Designing a minibinder for ribosomal protein L27

Our target is 60S ribosomal protein L27 from Mesangiospermae.

Target sequence: MVKFLKPNKAVVLLQGRYTGRKAVIIRSFDDGTRDRPYGHCLVAGIAKYPKKVIRKDSTKKTAKKSRVKAFIKLVNYNHIMQTRYTLDVDLKEVVSVDSLQSRDKKVTAAKETKARLEERFKTGKNRWFFTKLRF

Starting binder: PDDDEEYDPDNPEEVKRAFKKYVKIGADLMFQEEIKTEEELEEMKEQIYQTMKGMKLPVSKEYAEEQLEHEYKKRLRQQ

Predicted complex (target, then binder):
Amino acid sequence: MVKFLKPNKAVVLLQGRYTGRKAVIIRSFDDGTRDRPYGHCLVAGIAKYPKKVIRKDSTKKTAKKSRVKAFIKLVNYNHIMQTRYTLDVDLKEVVSVDSLQSRDKKVTAAKETKARLEERFKTGKNRWFFTKLRF
Amino acid sequence: PDDDEEYDPDNPEEVKRAFKKYVKIGADLMFQEEIKTEEELEEMKEQIYQTMKGMKLPVSKEYAEEQLEHEYKKRLRQQ
Repeated sequence: MVKFLKPNKAVVLLQGRYTGRKAVIIRSFDDGTRDRPYGHCLVAGIAKYPKKVIRKDSTKKTAKKSRVKAFIKLVNYNHIMQTRYTLDVDLKEVVSVDSLQSRDKKVTAAKETKARLEERFKTGKNRWFFTKLRF
Repeated sequence: PDDDEEYDPDNPEEVKRAFKKYVKIGADLMFQEEIKTEEELEEMKEQIYQTMKGMKLPVSKEYAEEQLEHEYKKRLRQQ
């Protein structure tokens, strides 16, 4: 199997609460770790997708539609589909494996991730990533 | 709740349900990636099948790829 599961690769989750959701790889553990002795990766993804924004929307309405809810998760390589897309939003400064060790750290990392994803969405770049699968 | 779900590979109904789910996700991914060539189509079907195989889904390659292409073409007709 030829997989390119490297940082910045966009993937789709296949199991868990976020099945069908798009995420980006922040860090890969191809050989596993002590706690997870299998290939896995740290991902950040979209729990709630933004809505389509049109030019006649007011500034207030645009801001409301642009909201994103993010999630952060460690996932088994066997539970993701890789895509041809990459997402060059630098999340490794705000999300790490340590971010998952407590609720407070998860909330902080999710908040920072949400902010960076919302900023990217508002630029109009990476529209594929911000469009949910409809299956 | 756990981040991962398991299915019983000896339970035909669970296998059928999981397979249909992964086919639909895969076909929608194929559709959104705007495949241009038959080579790209075959590459995506192979990649998705290998993912299903990695999840130990007991389905043949031929059947999985046939179902993926069927669902993909269905989406092309609906756009």

Every structure and every effect on binding here is a computed prediction, not a measurement.

1. We begin with Ile25 to Phe, in the binder's first helix, where isoleucine rests against the target's Leu14, Met81 and Phe135. The status of this swap: predicted affinity falls far below that of the starting design, which remains the incumbent. The variant cannot be placed reliably on the target. Phenylalanine is hydrophobic too, so its larger, rigid ring is the likely problem.

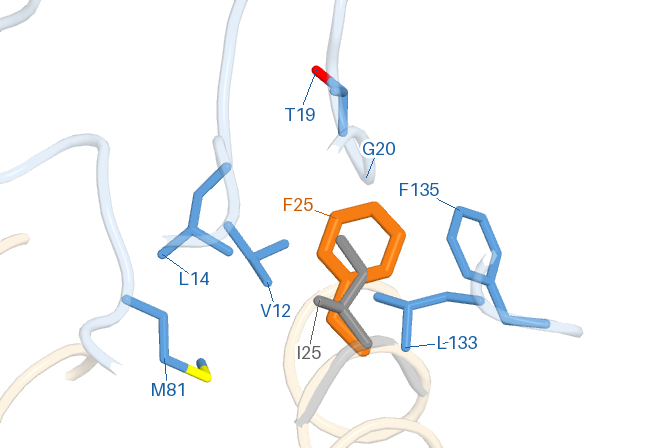
Ile25 to Phe near the target's Leu14, Met81 and Phe135, with the old side chain gray, the new one orange and target residues blue. Dashes in these pictures mark polar contacts in a single prediction; the description keeps to bonds found in a majority of the models.

2. Next is Asp2 to Pro, in the binder's opening loop, where aspartate has no lasting contact. With this swap, the binder is predicted to hold the target more tightly, and we have a new incumbent. Proline makes no lasting contact either, but its neighbors do: Asp3 settles against the target's Tyr38, and Asp4's backbone and Glu5 hydrogen-bond to the target's Gln15 and His79, respectively. Proline restricts the backbone, which may help position the loop.

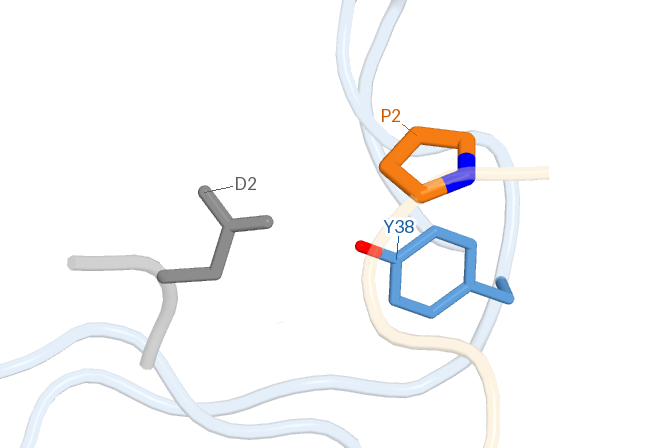
Asp2 to Pro near the target's Tyr38, with the old binder laid onto the new pose.

3. Now take Tyr22 to Met, in the binder's first helix, where the ring lies against the target's Leu14. Predicted binding worsens, so the incumbent stays. Methionine still reaches Leu14, but the binder's Asp3 loses its salt bridge to the target's Arg36 and its hold on Tyr38. A flexible chain may cover the leucine less well than a broad ring.

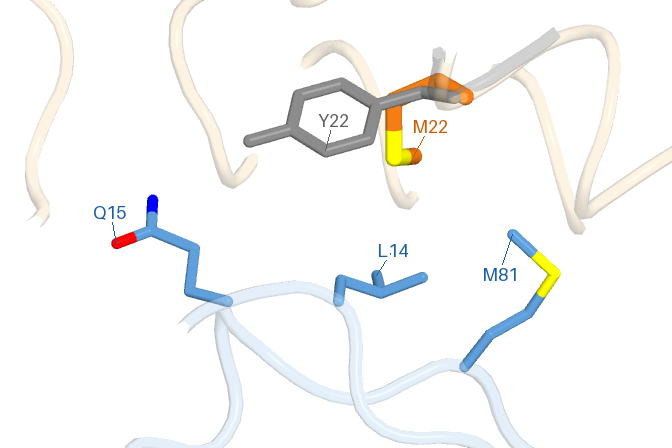
Tyr22 to Met beside the target's Leu14, Gln15 and Met81.

4. Further along that helix comes Leu29 to Phe. The leucine nestles against the target's Met81, Thr83 and Trp128. Predicted affinity ends up far below the incumbent's, and we keep leucine. The ring touches the same residues, while the binder's Asp28 gains the target's Phe135 and Asp3 again lets go. The contacts hardly explain so large a drop, though the shape may fit poorly.

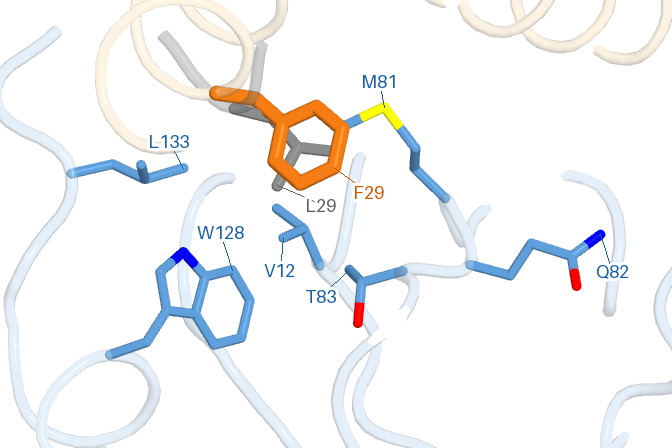
Leu29 to Phe among the target's Met81, Thr83 and Trp128.

5. Back in the binder's loop, we try Glu5 to Arg, replacing a hydrogen-bond partner of the target's His79. The binder is expected to bind about as tightly, and the incumbent stands. Arginine only brushes the target's Gln15, but the binder's Asp4 takes over at His79, perhaps compensating. Notice that Asp3 detaches here too, so that loss alone probably doesn't explain the previous two results.

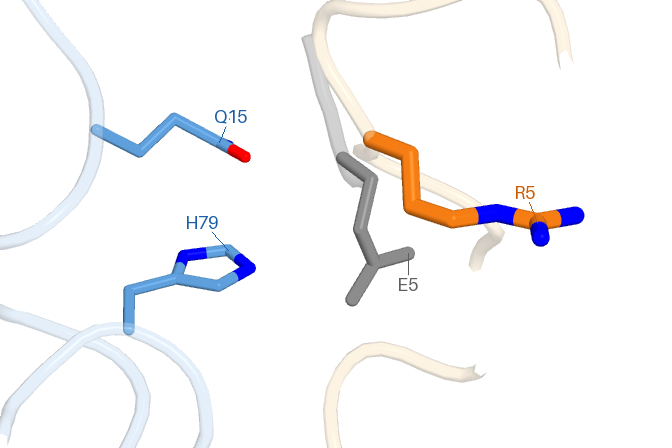
Glu5 to Arg near the target's Gln15 and His79.

6. Leu29 to Arg returns us to the binder's contact with the target's Met81, Thr83 and Trp128. Modelled binding worsens sharply, and the swap is dropped. Arginine keeps Met81 and Thr83 and hydrogen-bonds to the backbone of the target's Gln82, but loses Trp128. Charge is probably costly in this largely nonpolar spot, although phenylalanine's result suggests that shape matters too.

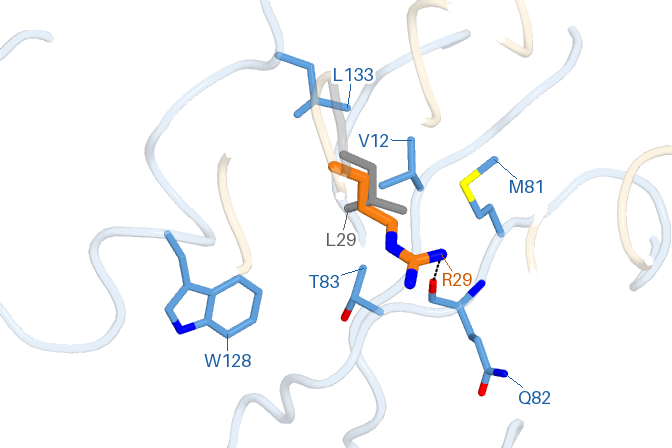
Leu29 to Arg among the target's Met81, Gln82, Thr83 and Trp128.

7. Ile25 to Arg replaces the binder's contact with the target's Leu14, Met81 and Phe135. As for its status, computed affinity is greatly diminished, and isoleucine stays. No dependable bound arrangement emerges. Taken with phenylalanine, this suggests a site suited to a compact hydrophobic side chain.

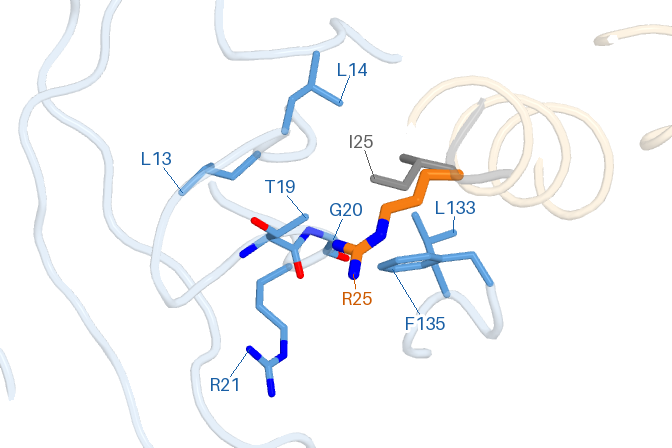
Ile25 to Arg near the target's Leu14 and Phe135, with the variant laid onto the earlier design's pose.

8. This design combines Pro2 to Asp, Leu29 to Tyr and, in the second helix, Gly54 to Met. Pro2 has no lasting partner, Leu29 meets the target's Met81, Thr83 and Trp128, and Gly54's backbone hydrogen-bonds to the target's Asn78. With these swaps, the binder is predicted to bind far less tightly, so none is kept. The binder shifts position. Tyrosine retains leucine's partners and bonds to the backbone of the target's Arg84, while methionine only grazes Val2 and Asn78, and aspartate Lys73. Bulk at position 29 is a suspect, but we cannot divide the blame.

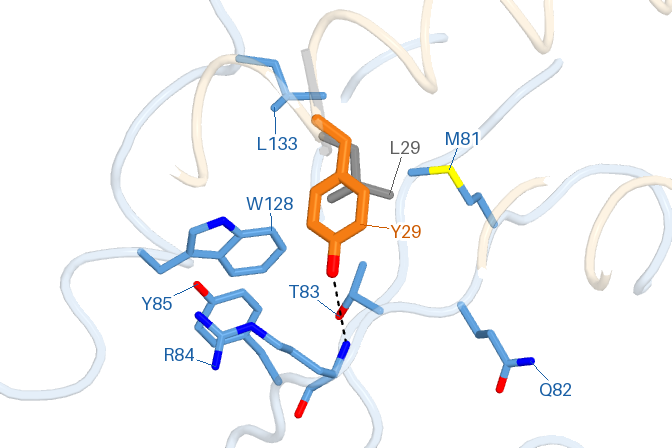
Leu29 to Tyr among the target's Met81, Thr83, Arg84 and Trp128.

9. Here we have Met44 to Arg and Gln50 to Trp in the binder's second helix, with Arg75 to Lys in its third. Met44 has no lasting contact, while Gln50 and Arg75 skim the target's Met1 and Phe135, respectively. Predicted binding improves, and this becomes the incumbent. Arg44 hydrogen-bonds to the backbone of the target's Gln82, and Lys75 to that of Arg134; Trp50 finds no steady partner. The binder's Tyr22 also gains a bond to the backbone of the target's Leu14, and Lys24 meets Phe135. Long hydrogen-bond donors plausibly suit exposed backbone oxygens, but no single swap can claim the gain.

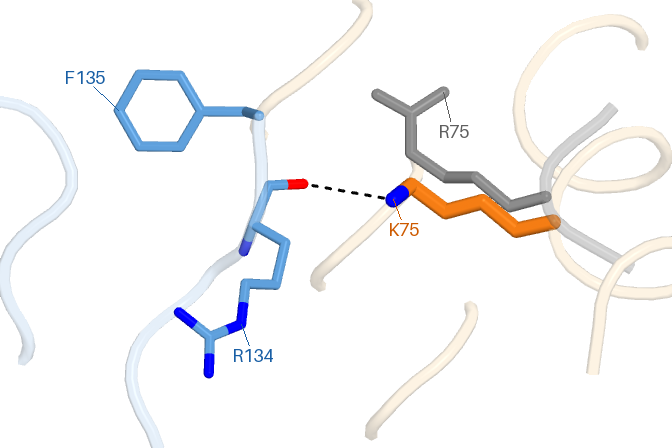
Arg75 to Lys beside the target's Arg134 and Phe135.

10. Next come Gly26 to Ala, Gln47 to Glu and Gly54 to Asn. The binder's glycines lightly touch the target's Met81 and Asn78, respectively, and Gln47 now has no steady partner. Modelled affinity is lower than the incumbent's, so we discard all three. Alanine sits against Met81, glutamate grazes the target's Met1 and Arg84, and asparagine grazes Met1 and Asn78. The binder's Arg44 now lies close to the target's Arg84, and repulsion between them may contribute.

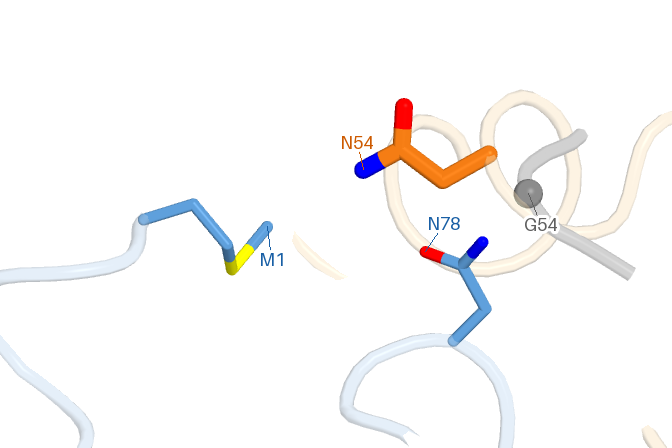
Gly54 to Asn near the target's Met1 and Asn78.

11. Now consider Tyr22 to Asn, Leu29 to Val and Gly54 to Pro. On the target, Tyr22 holds Leu14, Leu29 meets Met81 and Thr83, and Gly54 brushes Asn78. With this set, the binder is expected to bind much more weakly, and the incumbent stays. No trustworthy placement is found. Shrinking two packing residues could hollow out the interface, and proline could disrupt the second helix; any of these might be responsible.

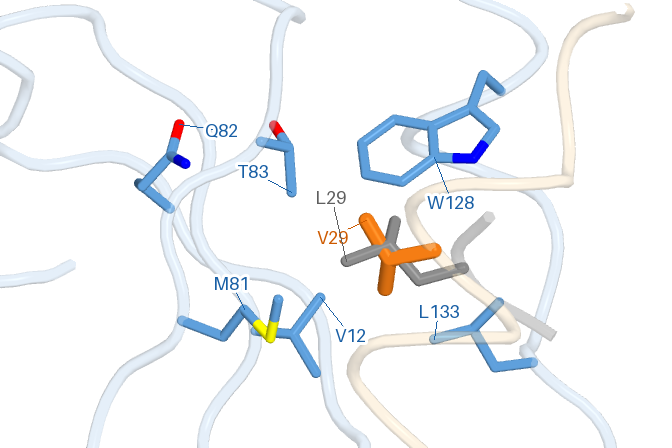
Leu29 to Val near the target's Met81, Thr83 and Trp128.

12. Asp3 to Pro replaces the binder loop residue that forms a salt bridge with the target's Arg36 and a hydrogen bond with Tyr38. Computed binding worsens, and aspartate stays. Proline has no lasting contact, and the binder's Tyr22 loses its bond to the target's Leu14 backbone. The acidic group seems useful in this incumbent, though proline's backbone constraint could also matter.

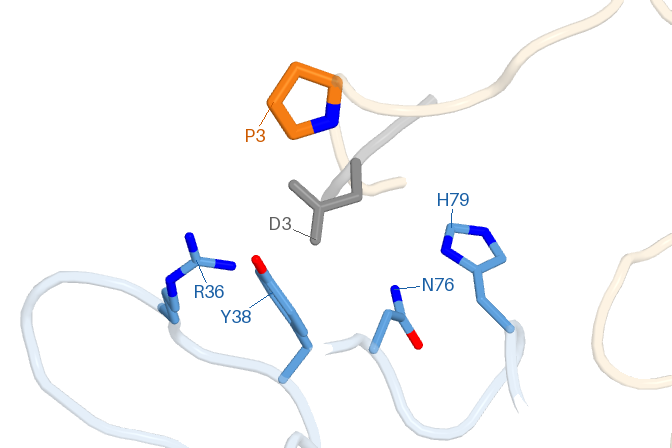
Asp3 to Pro near the target's Arg36 and Tyr38.

13. We see Asp3 to Pro again, joined by Glu6 to Ser and Ile25 to Asn. On the target, Asp3 holds Arg36 and Tyr38, Glu6 hydrogen-bonds with Gln15 and Gly16, and Ile25 meets Leu14 and Phe135. The status here is a steep loss of predicted affinity, and nothing carries forward. The binder's placement becomes uncertain. Proline alone cost less, so the other swaps probably add harm, with a polar residue at the hydrophobic position 25 a natural suspect.

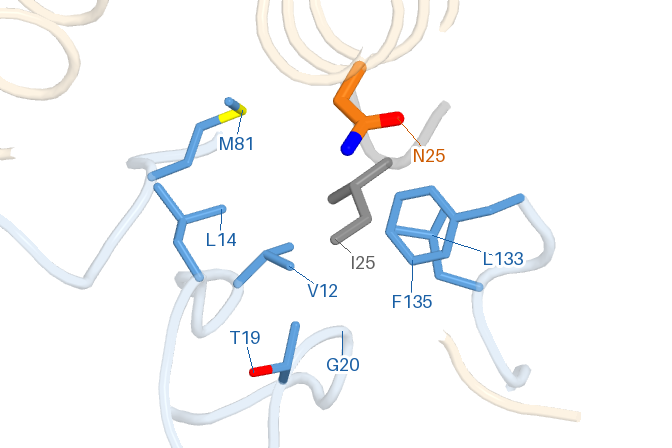
Ile25 to Asn near the target's Leu14, Met81 and Phe135.

14. Asp4 to Glu lengthens a binder loop residue whose backbone hydrogen-bonds to the target's Gln15. With it, the binder is predicted to bind about as tightly, and we keep the incumbent. Glutamate makes the same bond. That presumably explains the tolerance: the contact uses the backbone, and the charge is unchanged.

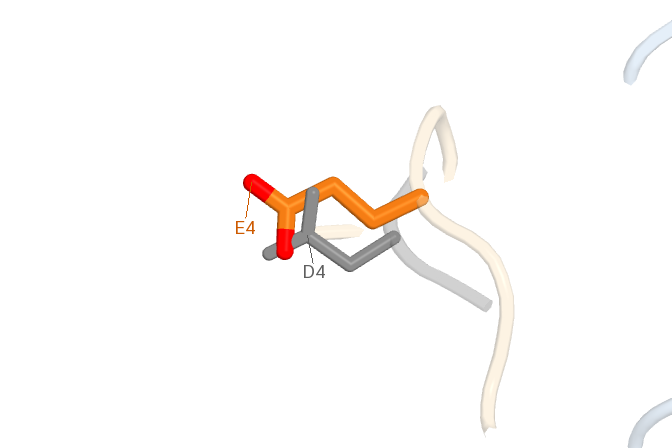
Asp4 to Glu, with no target residue close enough to be drawn.

15. Asp28 to Glu makes the same extension in the binder's first helix. The aspartate leans on the target's Leu133 and Arg134 and hydrogen-bonds to Arg134's backbone. Predicted binding worsens, so aspartate remains. Glutamate keeps the packing but loses the bond, and the binder's Lys24 leaves the target's Phe135. The extra carbon probably carries the acidic group out of position.

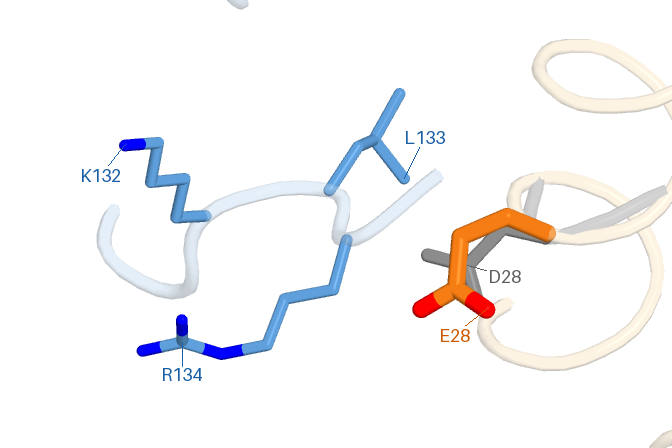
Asp28 to Glu beside the target's Leu133 and Arg134.

16. Arg44 to Asn shortens the binder side chain that hydrogen-bonds to the backbone of the target's Gln82. Computed affinity drops far below the incumbent's, and arginine stays. Asparagine has no steady contact, and the binder's Glu33 loses a bond to the target's Arg84 backbone, although Gln47 picks up Gln82. Arginine's reach, and perhaps its charge, seems important, since methionine made no lasting contact here either.

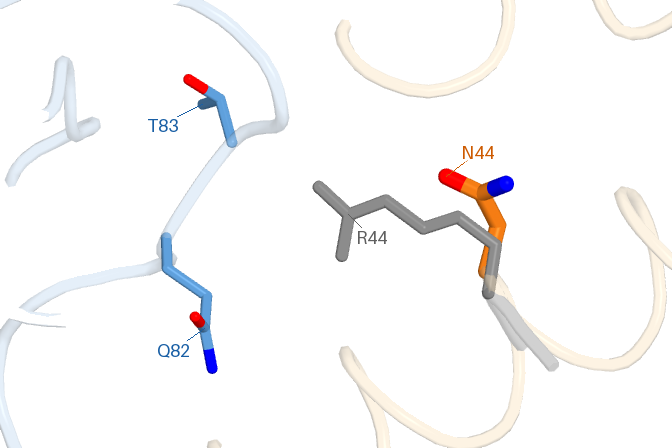
Arg44 to Asn near the target's Gln82 and Thr83.

17. Thr51 to Leu enlarges a residue in the binder's second helix that sits against the target's Met81. With leucine, the binder is modelled as binding far less tightly, and the swap is dropped. The binder moves, and leucine meets the target's Leu14 instead, while the binder's Met55 loses that residue and Tyr22 loses its bond to it. Leucine may simply be too large for threonine's place.

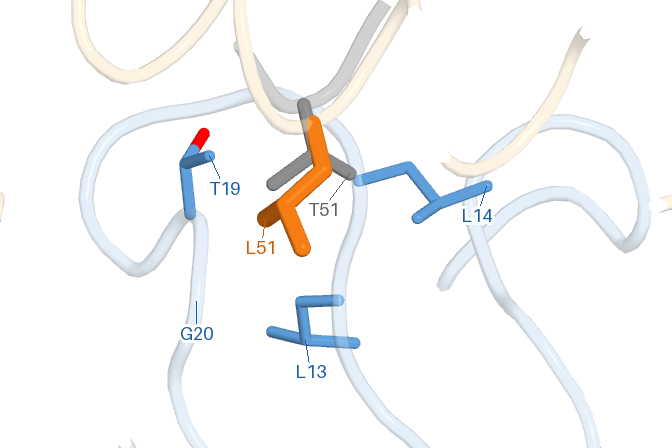
Thr51 to Leu near the target's Leu13, Leu14 and Thr19, with the old binder laid onto the new pose.

18. This design brings together Glu34 to Trp, in a binder loop, with Thr51 to Ala and Met55 to Asp. On the target, Glu34 skims Arg84, Thr51 meets Met81, and Met55 covers Leu14 and Gln15. Predicted binding worsens greatly, and the incumbent stands. Tryptophan still only skims Arg84, alanine grazes Leu14, Asn78 and Ile80, and aspartate hydrogen-bonds to Gln15 but leaves Leu14. Lost nonpolar packing is a likely cause, though the swaps cannot be separated.

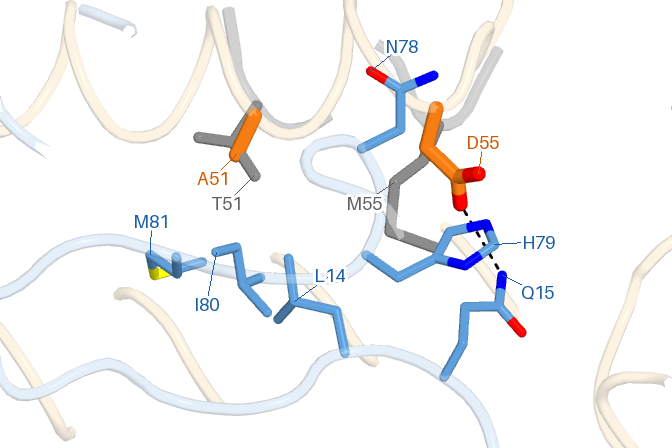
Thr51 to Ala and Met55 to Asp near the target's Leu14, Gln15, Asn78 and Met81.

The best design overall is the ninth, carrying Asp2 to Pro, Met44 to Arg, Gln50 to Trp and Arg75 to Lys. It is predicted to bind far better than the start, with a confidently modelled interface.

Final binder: PPDDEEYDPDNPEEVKRAFKKYVKIGADLMFQEEIKTEEELEERKEQIYWTMKGMKLPVSKEYAEEQLEHEYKKKLRQQ

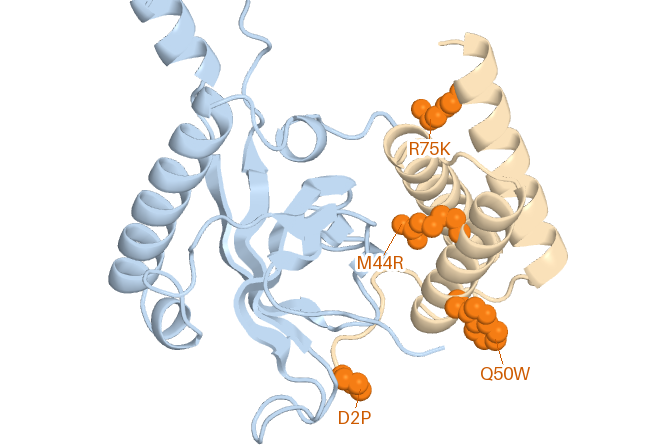
The final complex, with the target pale blue, the binder pale orange and the side chains that differ from the start as orange spheres.

So what does this target want? The predictions favor close-fitting nonpolar cover for its Leu14, Met81 and Phe135. On the binder, that means isoleucine at 25, leucine at 29, tyrosine's ring at 22 and a modest threonine at 51, with Ile48 and Met55 completing the patch.

Around it, they favor polar side chains of the right length to reach the target's backbone: a short Asp28 for Arg134 and a long Arg44 for Gln82. The binder's Gln32, Glu33 and Lys75 also bond to target backbone, though their individual worth is untested. In the opening loop, they favor Pro2 and an acidic Asp3 facing the target's Arg36 and Tyr38, while positions 4 and 5 tolerate the swaps tried.

They argue against aromatic rings or arginine at binder positions 25 and 29, added bulk at 51, lengthening Asp28 and shortening Arg44.